The target was the DUF952 domain-containing protein from Enhygromyxa salina.

Target sequence: MHLYRICEAEVWAQAQTEGALPLSELDRRDGYVHLSTAAQVPGTLHRFFAGRDDLVVLTISRAALDGAALRFEAPSHAPHEHAELFPHFYGRVTLGAITRAEALTLGEGGHHRLPDELARAIAAQP

Starting nanobody (VHH), numbered sequentially along the chain: QVQLQESGGGLVQAGGSLRLSCAASGSVSSGDQMGWYRQAPGKQREFVAISIGRVIAYAGSVKGRFTISRDNAKNTVYLQMNSLEPEDTAVYYCNVNIELQFYWGQGTQVTVSA

Structure prediction before any mutation:
């Protein structure tokens, strides 16, 4: 099973020299790394990253993360639209936990084109 | 596997330009990462520019002055460096990342004199 992180290509480049995914401002504020399931990636792109052309999606091995530090929780701020649970990781995502890093390009209509494996993972959800 | 050969480094006065090249031997696809990192004496290696498919990113300190480009038919990545400053003095390393296997060149020295 895999989890996902959308980030700027610059942040991915920094992770490669630092050995771990840099914390975002939101990660530092909330005290955990914000991750997504496959099914949550399109919504996250739409809500927070629409029109961006500088993004990658990182595929993260759930098995490579400390399971005791991974929690599915509601967002820390007041979620007005829904109480959807997101994977929050209370640790650092090391470079070794990342199994793919793929460009998110803008396609027809300004929506991001998802990499094929991620698209299959979304489609395989019950 | 993949071997990387950088060229184009040298000594240049502030305000000048250099163009770095890095040829990769072996199979590199357009979706694989190619890029440039640099390391000044006594500092950690830092990101300069990367290309992953059509997505390009630059470090803030070089944005607007440096341009990355690549020729996928030749497995070659370039770094055009304009308006060079003494703070750009470093060893510049070519980087290729294929399926999270990281390949690095031996580096080429860029020295920018006042």
């Amino acid at each position: 099973m895999h989890l996902y992180r959308i980030c700027e290509a610059e942040v991915w480049a920094q992770a490669q020299t630092e050995g771990a995914l840099p914390l975002s401002e939101l990660d530092r504020r909330d005290g955990y790394v914000h991750l997504s399931t496959a099914a949550q990636v399109p919504g996250t792109l739409h809500r927070f990253f629409a029109g961006r052309d500088d993004l990658v999606v990182l595929t993260i091995s759930r098995a490579a993360l400390d399971g005791a530090a991974l929690r599915f929780e509601a967002p820390s701020h007041a979620p007005h639209e829904h109480a959807e649970l997101f994977p929050h990781f209370y640790g650092r995502v090391t470079l070794g936990a990342i199994t793919r890093a793929e460009a998110l390009t803008l396609g027809e209509g300004g929506h991001h084109r998802l990499p094929d494996e991620l698209a299959r993972a979304i489609a395989a959800q019950p | 596997q993949v071997q990387l050969q950088e060229s184009g480094g040298g000594l240049v006065q502030a305000g000048g330009s250099l163009r770095l090249s890095c040829a990769a031997s072996g199979s590199v696809s357009s979706g694989d990462q190619m890029g440039w990192y640099r390391q000044a004496p006594g500092k950690q290696r830092e990101f300069v520019a990367i290309s992953i498919g059509r997505v390009i990113a630059y470090a803030g300190s070089v944005k607007g002055r440096f341009t990355i480009s690549r020729d996928n038919a030749k497995n070659t990545v370039y770094l055009q460096m304009n308006s060079l400053e003494p703070e750009d003095t470093a060893v510049y390393y070519c980087n290729v990342n294929i399926e999270l296997q990281f390949y690095w060149g031996q580096g080429t020295q860029v020295t920018v004199s006042a």

All structures and outcomes below were computed, and none was confirmed by experiment.

## Variant 1: Val28Ile

Val28Ile, in the binder's CDR1, left predicted affinity essentially unchanged. Neither residue made steady contact with the target, so the extra methyl group probably had no surface to bury against. The starting design remained the baseline.

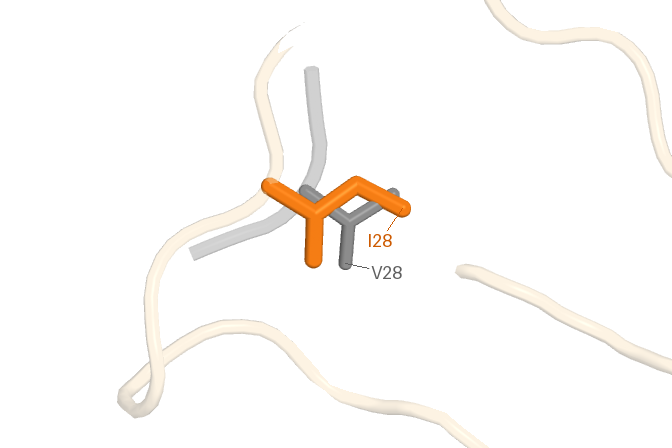
Val28Ile, with no target residue near enough to draw; close-ups show the old side chain in gray, the new in orange and target residues in blue. Here and below, any dashes link polar atoms that lie close in one sampled model; the discussion ignores those that don't recur across predictions.

## Variant 2: Tyr58His

Tyr58His, in CDR2, ranked level with the baseline and was not kept. Both rings only grazed target Glu10, suggesting that their size and polarity mattered little at this edge of the interface.

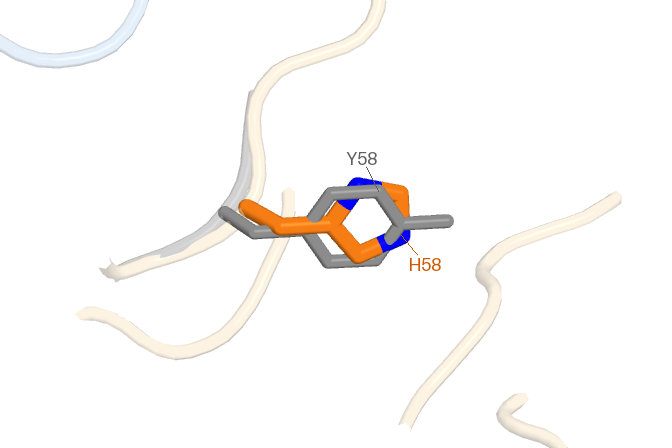
Tyr58His, with no target residue close enough to be shown.

## Variant 3: Leu100Tyr

Leu100Tyr, in CDR3, made little difference to predicted binding. Leucine had rested against target Trp12, Ile98, Thr99 and Arg100. Tyrosine kept only the last two but hydrogen-bonded to Arg100. Elsewhere, binder Tyr37 gained a hydrogen bond to target Gln16, and binder Phe102 reached target Trp12. Gains and losses may have cancelled, and leucine stayed.

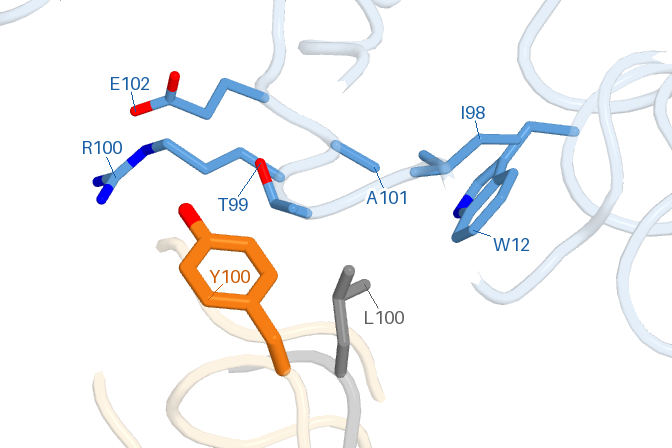
Leu100Tyr beside target Trp12 and the stretch from Ile98 to Glu102.

## Variant 4: Ile52Thr

Ile52Thr, in CDR2, ranked far worse and was discarded. Isoleucine had lightly touched target Trp12, Val56 and Ala103, whereas the variant could not be placed reliably on the target. A shorter side chain bearing a hydroxyl was probably a poor match for this nonpolar patch.

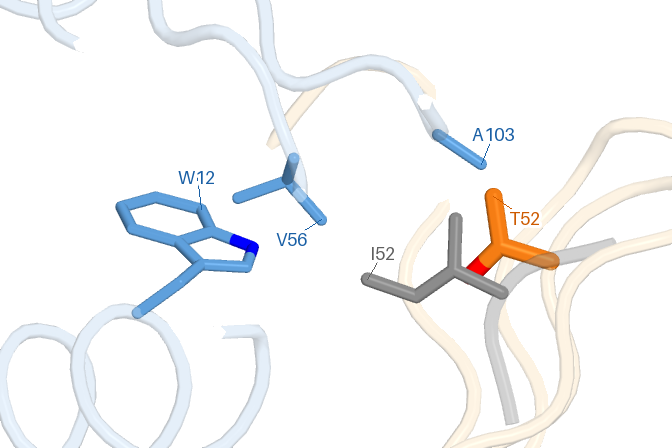
Ile52Thr with target Trp12, Val56 and Ala103.

## Variant 5: Ala57Leu

Ala57Leu, also in CDR2, was predicted to impair binding severely and was dropped. Alanine had sat against the target helix at Ala9 and Glu10. The modelled complex with leucine was too uncertain to assign contacts, but the close approach to the helix may have left little room beyond a methyl group.

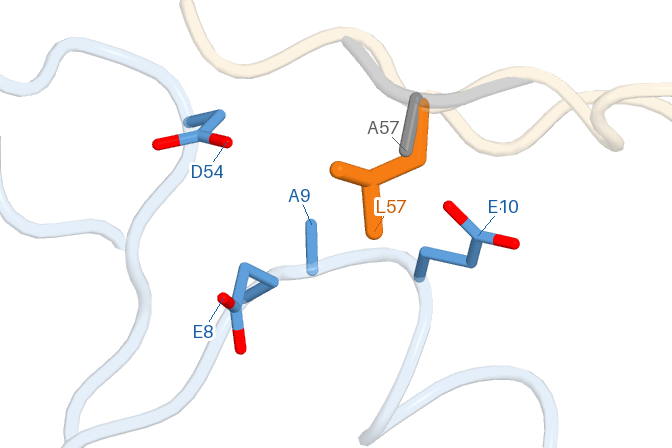
Ala57Leu laid onto the earlier design's pose, near target Glu8, Ala9, Glu10 and Asp54.

## Variant 6: Leu100Ile

With Leu100Ile, predicted affinity was higher, and this variant became the baseline. Isoleucine met the same target residues as leucine: Trp12, Ile98, Thr99 and Arg100. The contacts therefore did not explain the gain, although branching nearer the backbone could have subtly altered the fit or shape of CDR3.

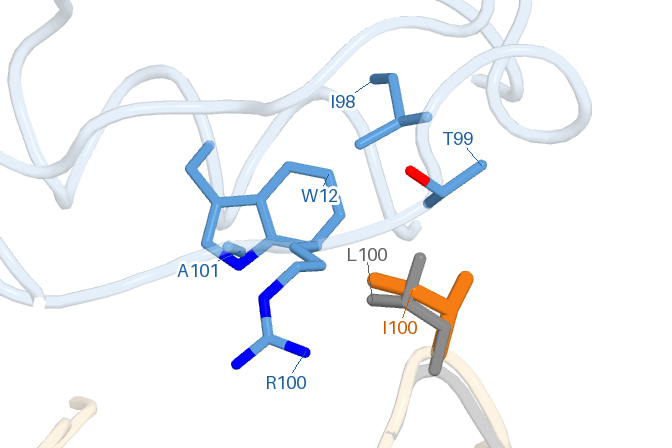
Leu100Ile with target Trp12, Ile98, Thr99, Arg100 and Ala101.

## Variant 7: Ala57Tyr

Ala57Tyr gave weaker predicted binding and was not retained. Tyrosine kept target Ala9, left Glu10 and extended to Asp54, Leu55, Val56 and Ala103, hydrogen-bonding to the Leu55 backbone. Binder Tyr37, Val55 and Trp104 gained contacts too. However, binder Ile50 lost target Ala9 and Ala13, and binder Val55 lost target Asp54. Accommodating the ring apparently disturbed the fit against the helix, at a cost the new contacts did not repay.

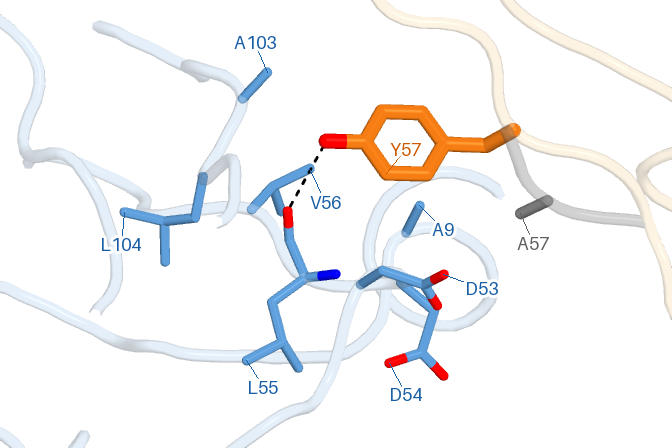
Ala57Tyr among target Ala9, Asp53 to Val56, Ala103 and Leu104.

## Variant 8: Ala57Val

Ala57Val was predicted to diminish binding sharply, so alanine stayed. Valine still contacted target Ala9 and Glu10, but binder Tyr37 lost its hydrogen bond to the target Ala13 backbone, and binder Ile50 lost target Ala9. All three larger residues thus seemed to disrupt a close fit. The penalty did not track size, perhaps because only tyrosine found compensating contacts.

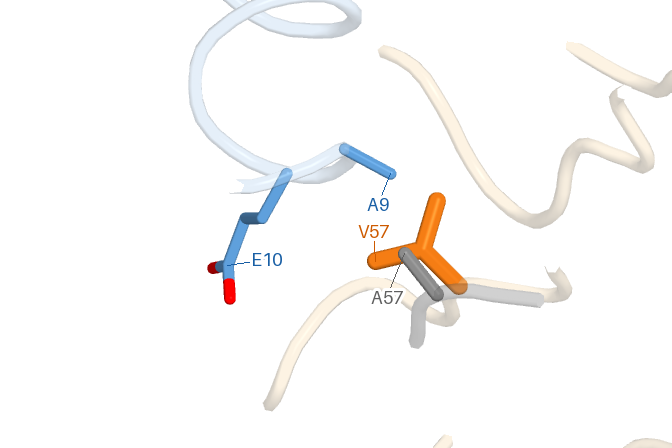
Ala57Val against target Ala9 and Glu10.

## Variant 9: Phe102Lys

Predicted affinity held steady with Phe102Lys, in CDR3, and the baseline stood. The ring had lain against target Gln16 and Leu95, which lysine only brushed. Binder Tyr37, Ile50 and Ile100 also lost contacts. Possibly offsetting this, binder Glu99 formed a salt bridge with target Arg100, binder Asn97 hydrogen-bonded to target Gln16, and binder Ile52 reached target Glu102.

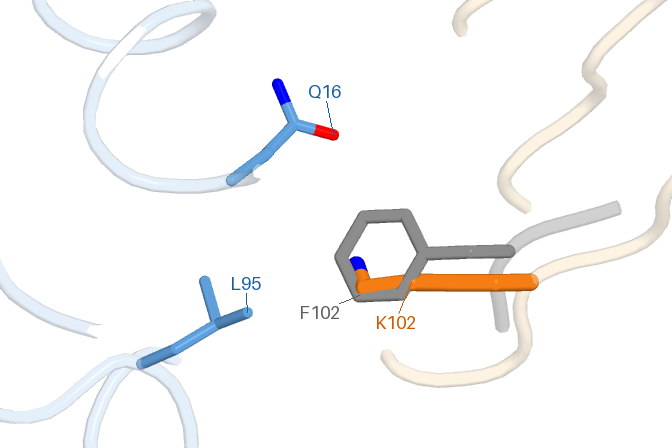
Phe102Lys next to target Gln16 and Leu95.

## Variant 10: Asn97Ser

Asn97Ser, in CDR3, had no clear effect on predicted binding and was not adopted. Asparagine had been in marginal contact with target Trp12 and Gln16, and the shorter serine skimmed only Gln16. The amide seemed to contribute little.

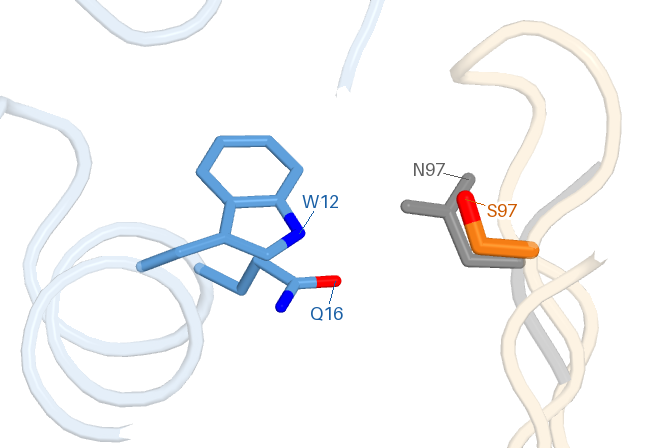
Asn97Ser near target Trp12 and Gln16.

## Variant 11: Ile100Gly

Ile100Gly ranked about the same as the baseline, which kept isoleucine. Removing the side chain removed its packing against target Trp12, Ile98, Thr99 and Arg100. Instead, the glycine backbone hydrogen-bonded to the backbone of target Thr99, a strand residue, and binder Ile52 gained target Glu102. Glycine's flexibility may have allowed backbone pairing to substitute for nonpolar contact.

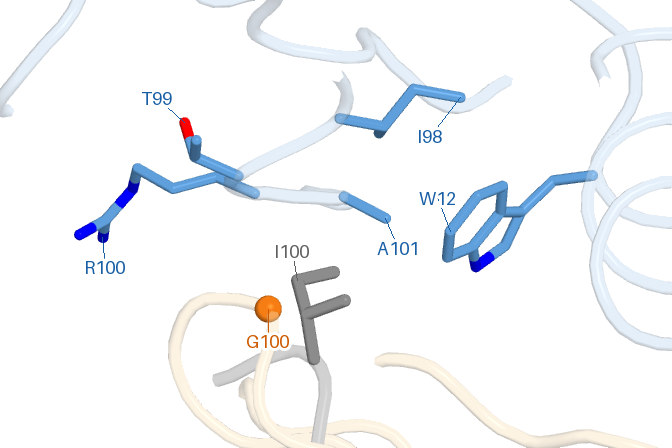
Ile100Gly alongside target Trp12 and Ile98 to Ala101.

## Variant 12: Asn95Thr

Asn95Thr, at the base of CDR3, left predicted binding much as it was and was not carried forward. Asparagine had just reached target Gln16, while threonine made no lasting contact. That faint interaction appeared dispensable.

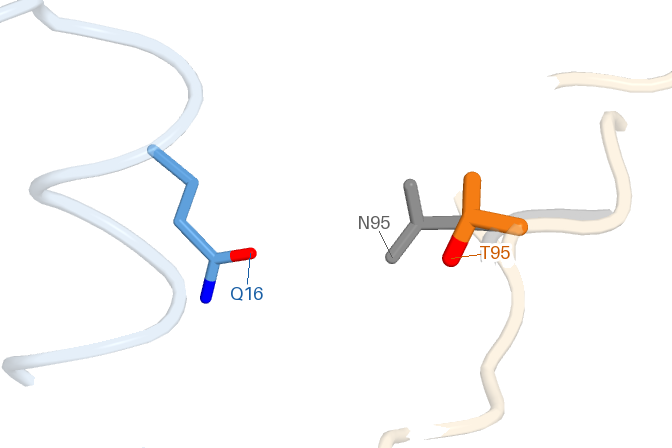
Asn95Thr with target Gln16.

## Variant 13: Gln33Lys

Predicted affinity was far lower with Gln33Lys, in CDR1, and the mutation was rejected. Glutamine had hydrogen-bonded to target Trp12 and Gln16, whereas lysine yielded no dependable model of the complex. An amide can both donate and accept hydrogen bonds. Lysine can only donate, and it may also have brought an unpaired charge into the interface.

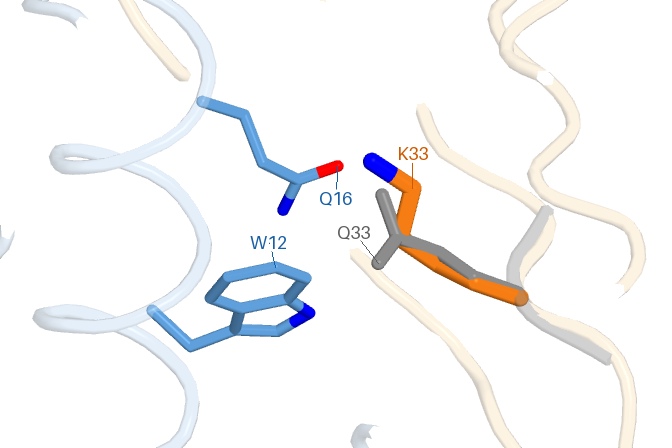
Gln33Lys laid onto the earlier design's pose, with target Trp12 and Gln16.

## Variant 14: Gly53Ser

Gly53Ser, in CDR2, was predicted to improve binding and joined Leu100Ile in the baseline. Glycine had made no steady contact, and serine only lightly touched target Ala103 and Thr105. The neighbouring binder Arg54, however, gained packing against Thr105 and a hydrogen bond to the target Leu106 backbone. Serine, being less flexible than glycine, may have steadied the loop against this part of the target.

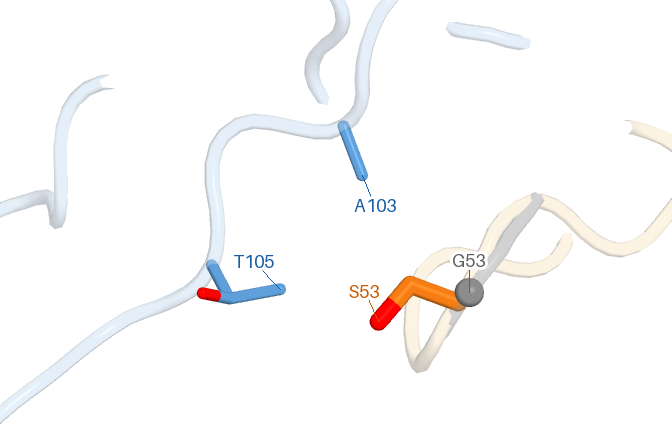
Gly53Ser beside target Ala103 and Thr105.

## Variant 15: Arg54Leu

Arg54Leu, in CDR2, neither raised nor lowered predicted affinity appreciably, and arginine was retained. Leucine preserved the packing against target Thr105 but lost the hydrogen bonds to Thr105 and the Leu106 backbone. Nonpolar contact therefore seemed sufficient, and arginine's hydrogen bonds were unlikely to be the whole explanation for the gain from Gly53Ser.

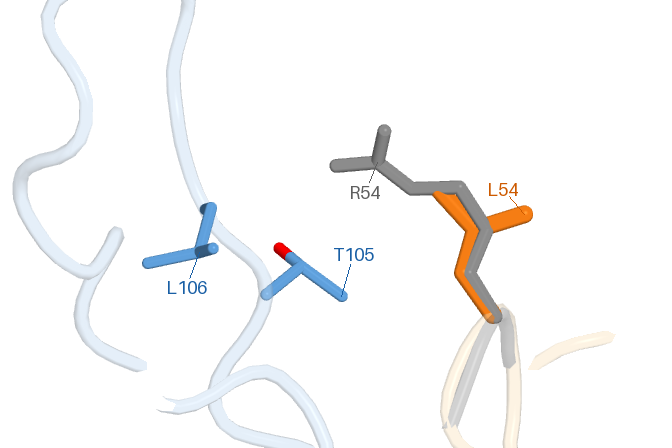
Arg54Leu with target Thr105 and Leu106.

## Variant 16: Ile52Met

Ile52Met ranked on a par with the baseline and did not replace it. Isoleucine had rested on target Ala103, while the longer, flexible methionine lay against Val56, Ala101 and Glu102. The patch apparently accepted another sizeable nonpolar side chain in a different arrangement.

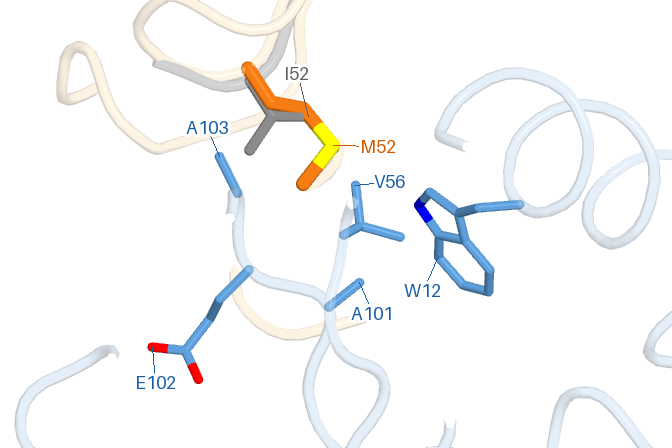
Ile52Met among target Trp12, Val56, Ala101, Glu102 and Ala103.

## Variant 17: Ile52Val

Ile52Val weakened predicted binding, so isoleucine stayed. Both residues contacted target Ala103, and the contacts alone did not account for the loss. Together with the methionine and threonine results, it suggested that the site needed more nonpolar volume than valine supplied, and that a hydroxyl might add a further penalty.

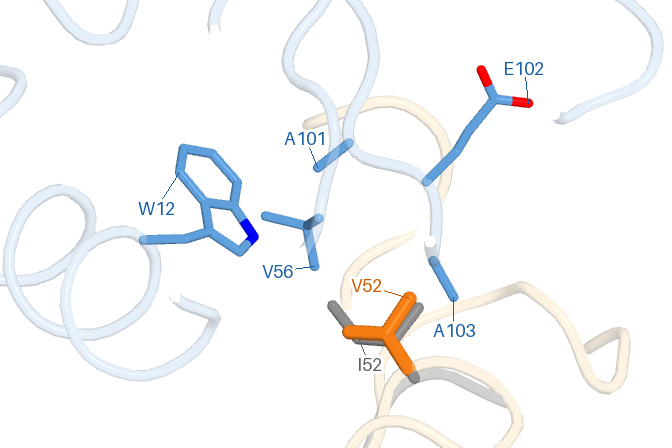
Ile52Val near target Trp12, Val56, Ala101, Glu102 and Ala103.

## Final design and target preferences

The best design carried Gly53Ser + Leu100Ile. It ranked far better than the starting nanobody, and its interface was predicted with confidence.

Final sequence: QVQLQESGGGLVQAGGSLRLSCAASGSVSSGDQMGWYRQAPGKQREFVAISISRVIAYAGSVKGRFTISRDNAKNTVYLQMNSLEPEDTAVYYCNVNIEIQFYWGQGTQVTVSA

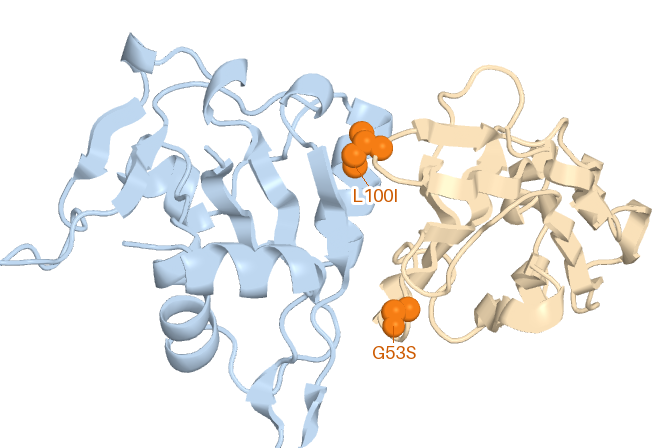
The final complex, with the target in pale blue, the binder in pale orange and the side chains that differ from the start as orange spheres.

The predictions favored a close fit to the target helix running through Ala9 to Thr17. Binder Gln33 offered a neutral amide to target Trp12 and Gln16, and binder Ala57 a small side chain to target Ala9 and Glu10. Binder Tyr37, Phe47 and Ile50 also lined this helix, and binder Lys63 formed a salt bridge with target Glu10, although these four positions were never varied.

Along the target stretch from Ile98 to Leu106, the predictions favored a sizeable nonpolar residue, isoleucine or methionine, at binder position 52 and serine over glycine at 53. Either arginine or leucine served against target Thr105 at binder position 54. At binder position 100, isoleucine ranked above leucine, yet glycine did about as well with a backbone hydrogen bond. Binder positions 28, 58, 95, 97 and 102 each tolerated the one mutation tried.

The changes predicted to be costly were lysine at binder position 33, valine or threonine at 52, and every enlargement tried at 57, even one that added contacts.